# Side-chain preferences of a nanobody against a DUF4224 domain-containing protein

The surface that the nanobody covers is formed by two helical stretches of the target, where small and hydrophobic side chains lie among charged and polar ones. The target is a DUF4224 domain-containing protein from unclassified Betaproteobacteria, possibly a single domain of it. All structures and outcomes here are computed predictions, and none has been tested experimentally.

Target sequence: MPSHRWRSISEEQLARMVAQGGYMGAGSALQRARILKKGGHHPAVFHNRLDGFMVLDEDDPAQKKRVVELRRGPKPPSRR

Starting nanobody: QVQLQESGGGLVQAGGSLRLSCAASGSTSNIFLMGWYRQAPGKQRELVAAIVEGGPMVYANSVKGRFTISRDNAANTVYLQMNSLKPEDTAVYYCNVKRWLNDYSEADYWGQGTQVTVSS

Co-folded model of the target and the binder:
């Protein structure tokens, strides 16, 4: 089912992408990550060239589950 | 709309210093990035340094340790302190401001540019 690979990116890389331009949604991702940090949370930022940016809250259990899955990468095929 | 007023450029000998200033006025709410870019003749414009609201400062590798970006939030002004200048730093320097328009869009504003010339 996964068709794209999401890549984890650092806060510095995201800021650089915003400053350089040409990355749709980088500014919005930066804003979401900044809001989480100001609230004392730990954002995880992912980038996919086709789908843009995803910002997840590592302190939210449902979102943390997705962070763990994205960091593992695509799963091998399994029994259905 | 945002208006940008740049100052501080000029001619300086290698090893010298300059301080660029850029004041933003007008619709300055929700500014999230203020930065400096430069363009030398025959080259593409490149990022020099940027300061992100509540986030990291970003520098081009070629200026790290020599240039310092800073911001006066009350005056909506960004500064670029340029020390140990080299002839390679000769360029037109542009101020850039980015602000949110809403959750899904942003506006990008550019200054007219200020010439920095570093003689050997």

Numbering is sequential along each chain and follows no antibody scheme. Every mutation is in the nanobody, and each mutant is compared with the baseline, the best design up to that point.

## 1. Positions 32 and 50

With tyrosine in place of Phe32 (CDR1) and glutamate in place of Ala50 (CDR2), the mutant scores far below the starting design. Originally, Phe32 rests against the target's Leu30 and Ala50 grazes its Ala19. The mutant has no reliable placement on the target. Both mutations bring polarity to nonpolar contacts, and either could be responsible.

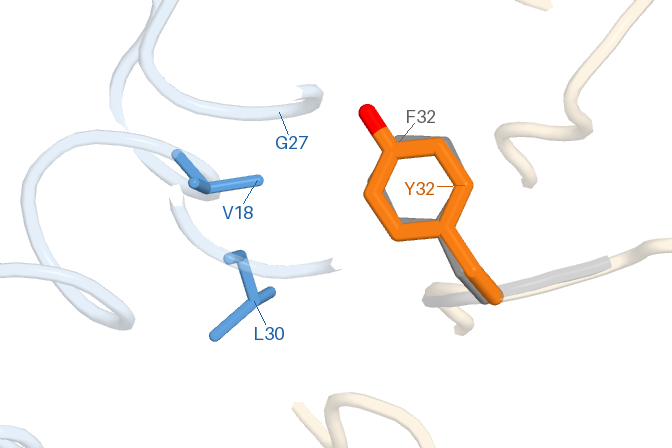
Tyrosine in place of Phe32, overlaid on the baseline pose near target Val18, Gly27 and Leu30, with the old side chain gray, the new one orange and target residues blue. The close-ups each come from a single predicted structure, whose polar contacts are dashed; the text counts only contacts that most of the models share.

## 2. Positions 33 and 58

Methionine in place of Leu33 (CDR1), together with glutamine in place of Val58 (CDR2), is expected to hurt. In the baseline, Leu33 covers the target's Ala19, while Val58 lies against its Ala15 and Arg16. The mutant's pose is uncertain. Longer, more flexible side chains may fit this patch poorly, but their effects cannot be separated.

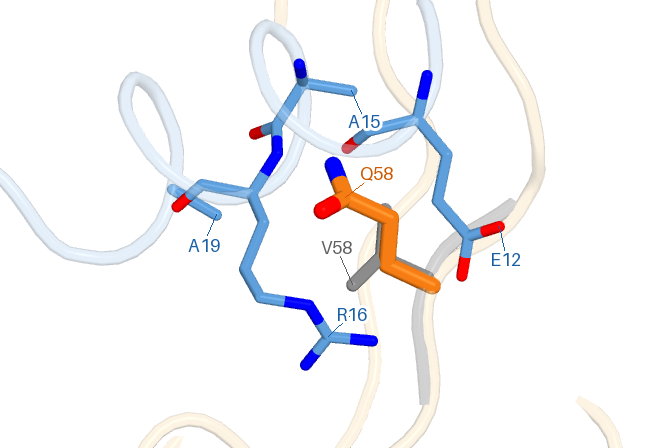
Glutamine in place of Val58, overlaid on the baseline pose beside target Glu12, Ala15, Arg16 and Ala19.

## 3. Position 103

Leucine in place of Asp103 (CDR3) is predicted to be harmless, with no clear gain. The aspartate only brushes the target's Ser28, whereas the leucine hydrogen-bonds to it through the backbone and leans on Gln31. These added contacts are not enough to change the baseline.

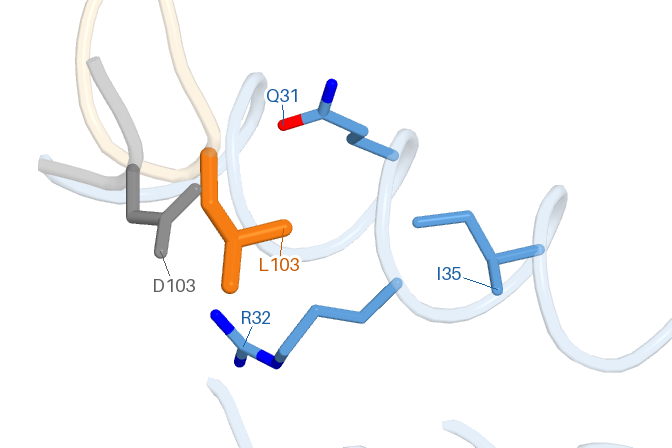
Leucine in place of Asp103, with target Gln31, Arg32 and Ile35.

## 4. Positions 33 and 58

Phenylalanine in place of Leu33 and alanine in place of Val58 are together computed to be strongly unfavorable. No dependable pose emerges. The ring may crowd the target's Ala19, or the alanine may leave its Ala15 and Arg16 poorly covered.

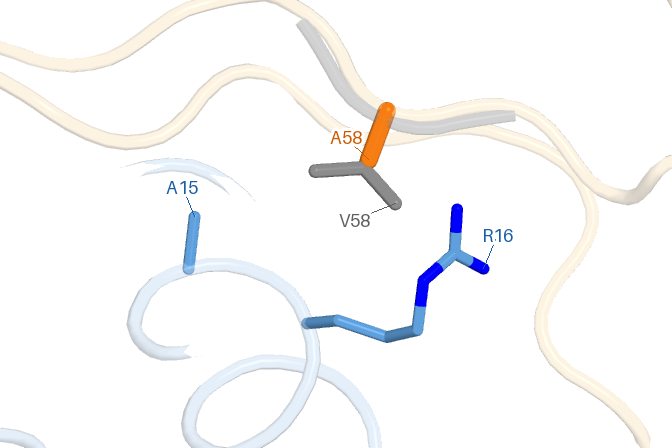
Alanine in place of Val58, overlaid on the baseline pose beside target Ala15 and Arg16.

## 5. Position 58

With tyrosine in place of Val58, the nanobody is predicted to bind much more weakly. This mutation alone leaves the complex without a trustworthy pose. The space beside the target's Ala15 and Arg16 seems to suit a compact, branched side chain better than a large ring.

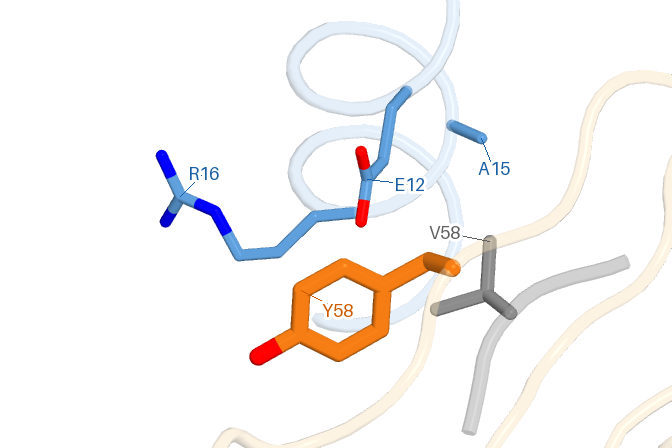
Tyrosine in place of Val58, with target Glu12, Ala15 and Arg16.

## 6. Positions 33 and 59

The mutant carrying phenylalanine in place of Leu33 and asparagine in place of Tyr59 (CDR2) scores far below the baseline. Leu33 had covered the target's Ala19, and the backbone of Tyr59 had bonded to its Arg16. The mutant cannot be placed with confidence. Phe33 now appears in two poor mutants, although never alone.

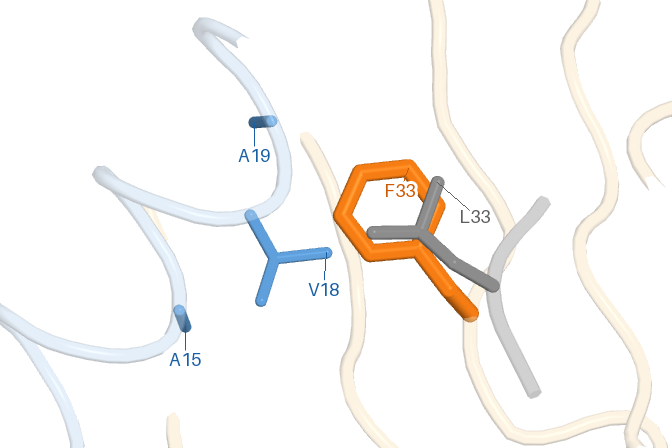
Phenylalanine in place of Leu33, with target Ala15, Val18 and Ala19.

## 7. Position 106

Glutamine in place of Glu106 (CDR3) is expected to help, and this mutant becomes the baseline. Both side chains only skim the target's Gly27, while framework Leu47 gains contact with the target's Gln20. Removing a charge with no evident partner may be useful, but the local contacts do not explain the gain.

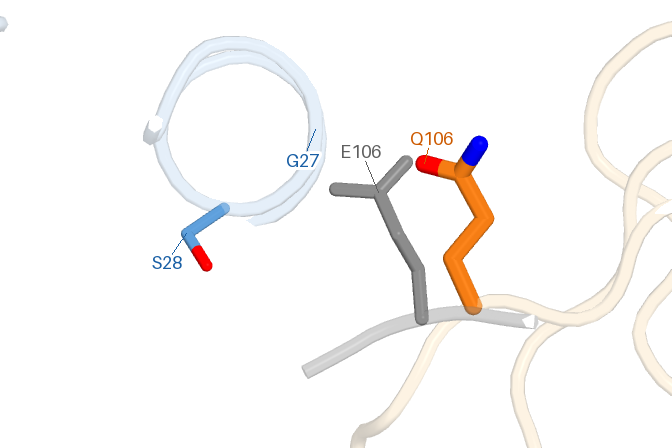
Glutamine in place of Glu106, with target Gly27 and Ser28.

## 8. Position 50

Glycine in place of Ala50 is predicted to be harmful. The light touch on the target's Ala19 disappears. The methyl group may fill a small nonpolar gap, and glycine may also loosen the nanobody's backbone.

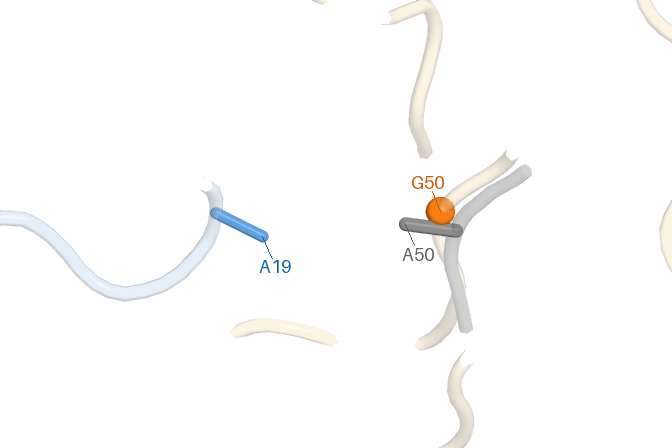
Glycine in place of Ala50, with target Ala19.

## 9. Position 59

With phenylalanine in place of Tyr59, the mutant scores level with the baseline and is not retained. The hydrogen bond to the target's Arg16 persists because it comes from the nanobody's backbone, so the hydroxyl appears dispensable.

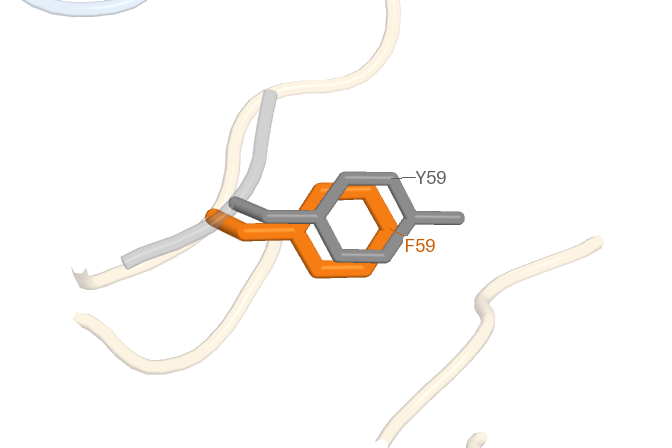
Phenylalanine in place of Tyr59, with no target residue near enough to be drawn.

## 10. Position 58

Histidine in place of Val58 is expected to hurt considerably. The baseline valine nestles against the target's Glu12, Ala15 and Arg16, but the mutant has no convincing pose. As with tyrosine, a polar ring seems ill suited to this close fit.

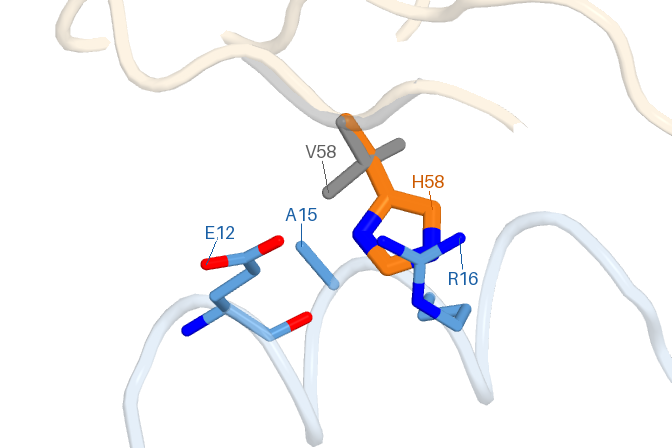
Histidine in place of Val58, overlaid on the baseline pose beside target Glu12, Ala15 and Arg16.

## 11. Positions 98 and 100

With arginine in place of Lys98 and phenylalanine in place of Trp100, both in CDR3, the nanobody is predicted to bind more tightly. Both mutations are carried forward. Where the lysine simply touches the target's Val18, the arginine hydrogen-bonds to that residue's backbone. The ring at position 100 keeps the target's Gln31 and trades Gly27 for Arg34, while framework Tyr37 loses its packing against Ala19. The new bond and the resettled ring are both plausible contributors.

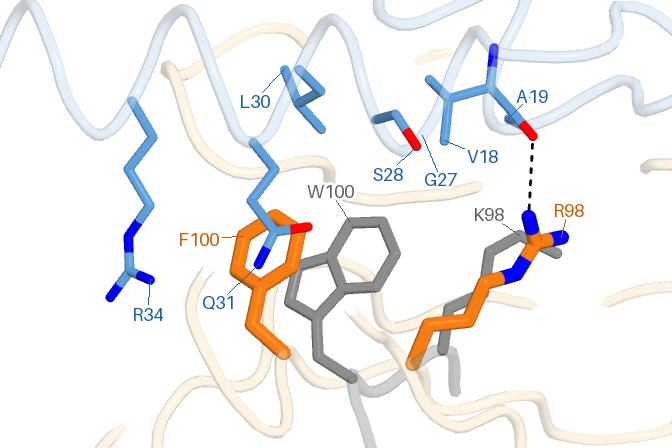
Arginine in place of Lys98 and phenylalanine in place of Trp100, with target residues including Val18, Gly27, Gln31 and Arg34.

## 12. Position 103

On the new baseline, leucine in place of Asp103 is computed to be neutral and is set aside. The aspartate now touches the target's Ile35 and forms a backbone hydrogen bond to its Gln31. Leucine keeps only the Ile35 contact, so a more hydrophobic side chain again brings no net benefit.

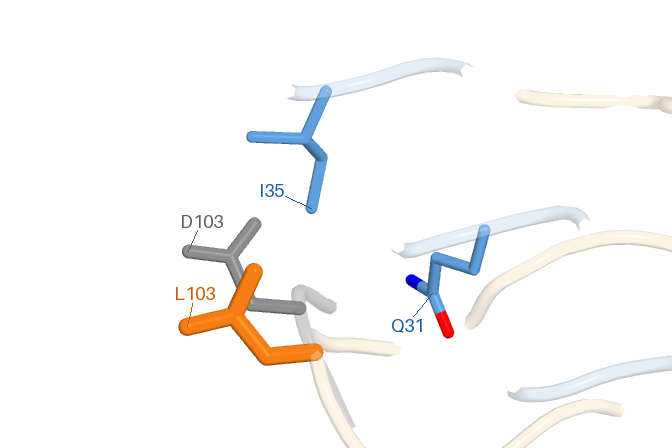
Leucine in place of Asp103, with target Gln31 and Ile35.

## 13. Position 98

Tyrosine in place of Arg98 is computed to be highly unfavorable. Arginine bonds to the backbone of the target's Val18, whereas the mutant's placement is unresolved. A rigid ring probably cannot reproduce the reach and hydrogen-bond geometry of the guanidinium group.

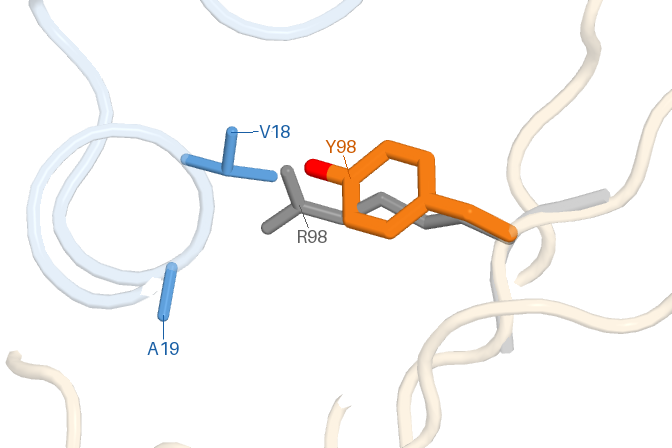
Tyrosine in place of Arg98, overlaid on the baseline pose beside target Val18 and Ala19.

## 14. Positions 52 and 104

Leucine in place of Val52 (CDR2), combined with asparagine in place of Tyr104 (CDR3), scores below the baseline. Leucine extends the valine's contact with the target's Ala15 to include Leu30. Asparagine retains the tyrosine's faint contact with Gln31 but not with Arg32. These small shifts do not identify the cause.

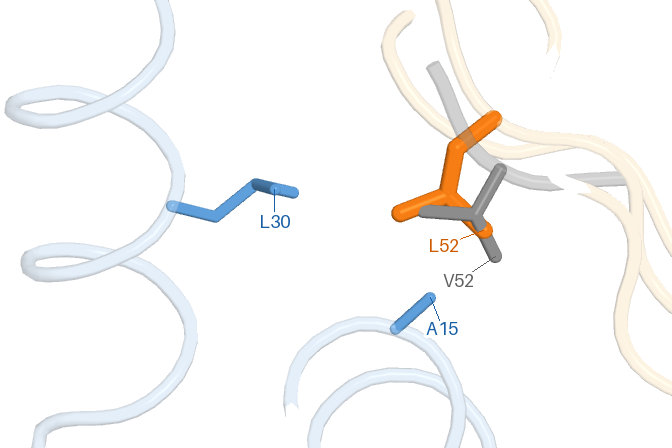
Leucine in place of Val52, with target Ala15 and Leu30.

## 15. Position 104

Tryptophan in place of Tyr104 is predicted to make little difference, and the baseline stands. Either ring only grazes the target's Gln31 and Arg32, which suggests a peripheral position. The nanobody's Tyr37 regains its packing against Ala19 without evident benefit.

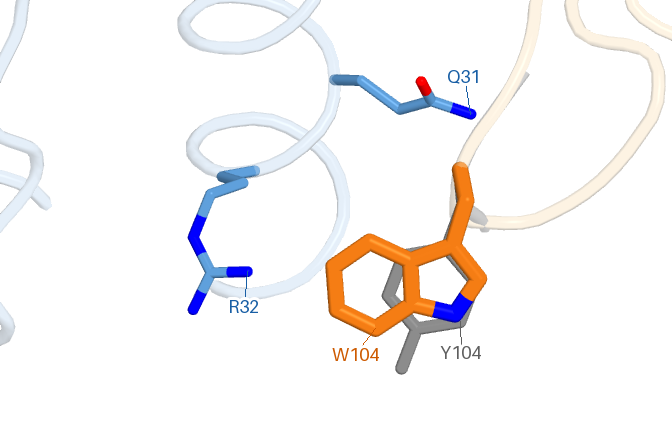
Tryptophan in place of Tyr104, with target Gln31 and Arg32.

## 16. Position 55

With phenylalanine in place of Gly55 (CDR2), the mutant is predicted to bind much more tightly and becomes the baseline. Glycine makes no lasting contact, whereas the ring settles among the target's Glu11, Leu30, Ala33 and Arg34. In the nanobody, Gly54 gains a backbone hydrogen bond to the target's Lys37, and Glu53 gives up its packing against Arg34. The ring probably fills a vacant hollow between the helices, lined partly by the aliphatic portions of charged side chains.

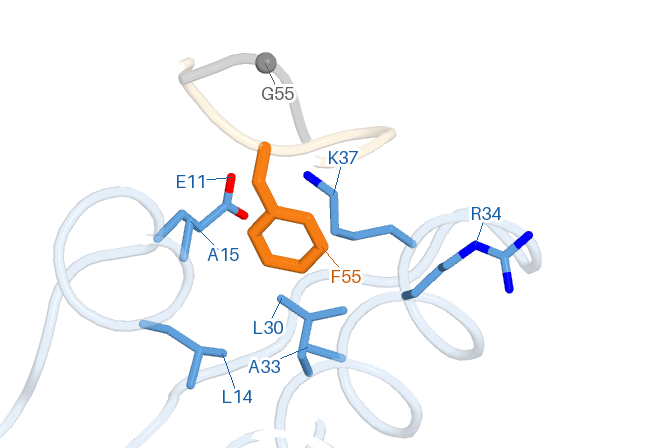
Phenylalanine in place of Gly55, with target residues including Glu11, Leu30, Ala33, Arg34 and Lys37.

## 17. Position 98

In this background, tyrosine in place of Arg98 is predicted to be very harmful. Arginine's hydrogen bonds to the backbone of the target's Val18 and Ala19 give way to simple packing against Val18. The nanobody's Val52, Gly54 and Phe55 lose their contacts with Leu30, Lys37 and Ala33, respectively. New contacts with the target's Ala15, Gln31 and Ile35 do not compensate, suggesting that the arginine helps hold the whole interface in register.

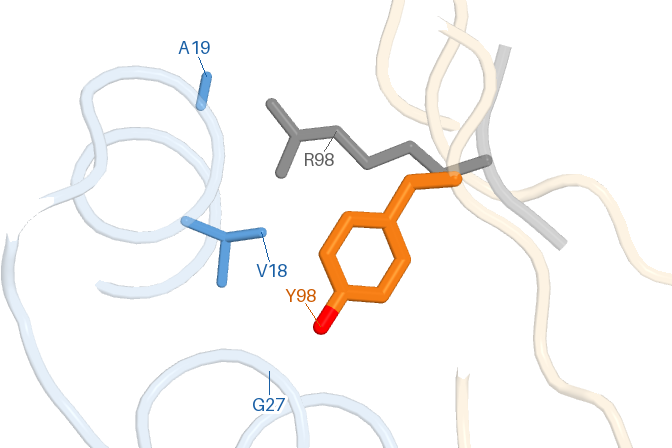
Tyrosine in place of Arg98, with target Val18, Ala19 and Gly27.

## The resulting design and the target's preferences

The best design is mutant 16, which carries Phe55, Arg98, Phe100 and Gln106. It scores far above the starting nanobody, and its interface is predicted with confidence.

Final nanobody: QVQLQESGGGLVQAGGSLRLSCAASGSTSNIFLMGWYRQAPGKQRELVAAIVEGFPMVYANSVKGRFTISRDNAANTVYLQMNSLKPEDTAVYYCNVRRFLNDYSQADYWGQGTQVTVSS

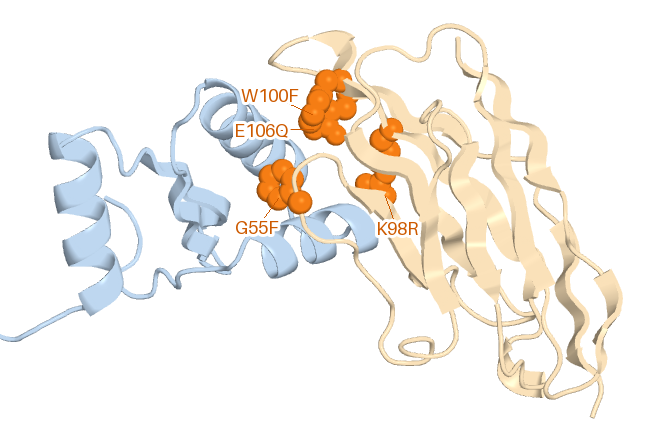
The final complex, with the target pale blue, the nanobody pale orange and side chains that differ from the start as orange spheres.

The predictions favor an aromatic ring at nanobody position 55, among the target's Glu11, Leu30, Ala33 and Arg34. They also favor arginine at 98, bonding to the backbone of the target's Val18 and Ala19, with phenylalanine at 100 against its Leu30, Gln31 and Arg34, although these two were introduced only as a pair. Neutral glutamine is preferred to glutamate at 106, near the target's Gly27.

Over the target's Ala15, Arg16 and Ala19, the predictions favor keeping the nanobody's compact, nonpolar Val58 and Ala50. Its Phe32, Leu33 and Val52 are also worth preserving, though the evidence comes only from double mutants. Positions 59 and 104 tolerate another aromatic residue, and 103 tolerates leucine, all without gain. The mutations predicted to be worth avoiding are tyrosine or histidine at 58, tyrosine at 98 and glycine at 50.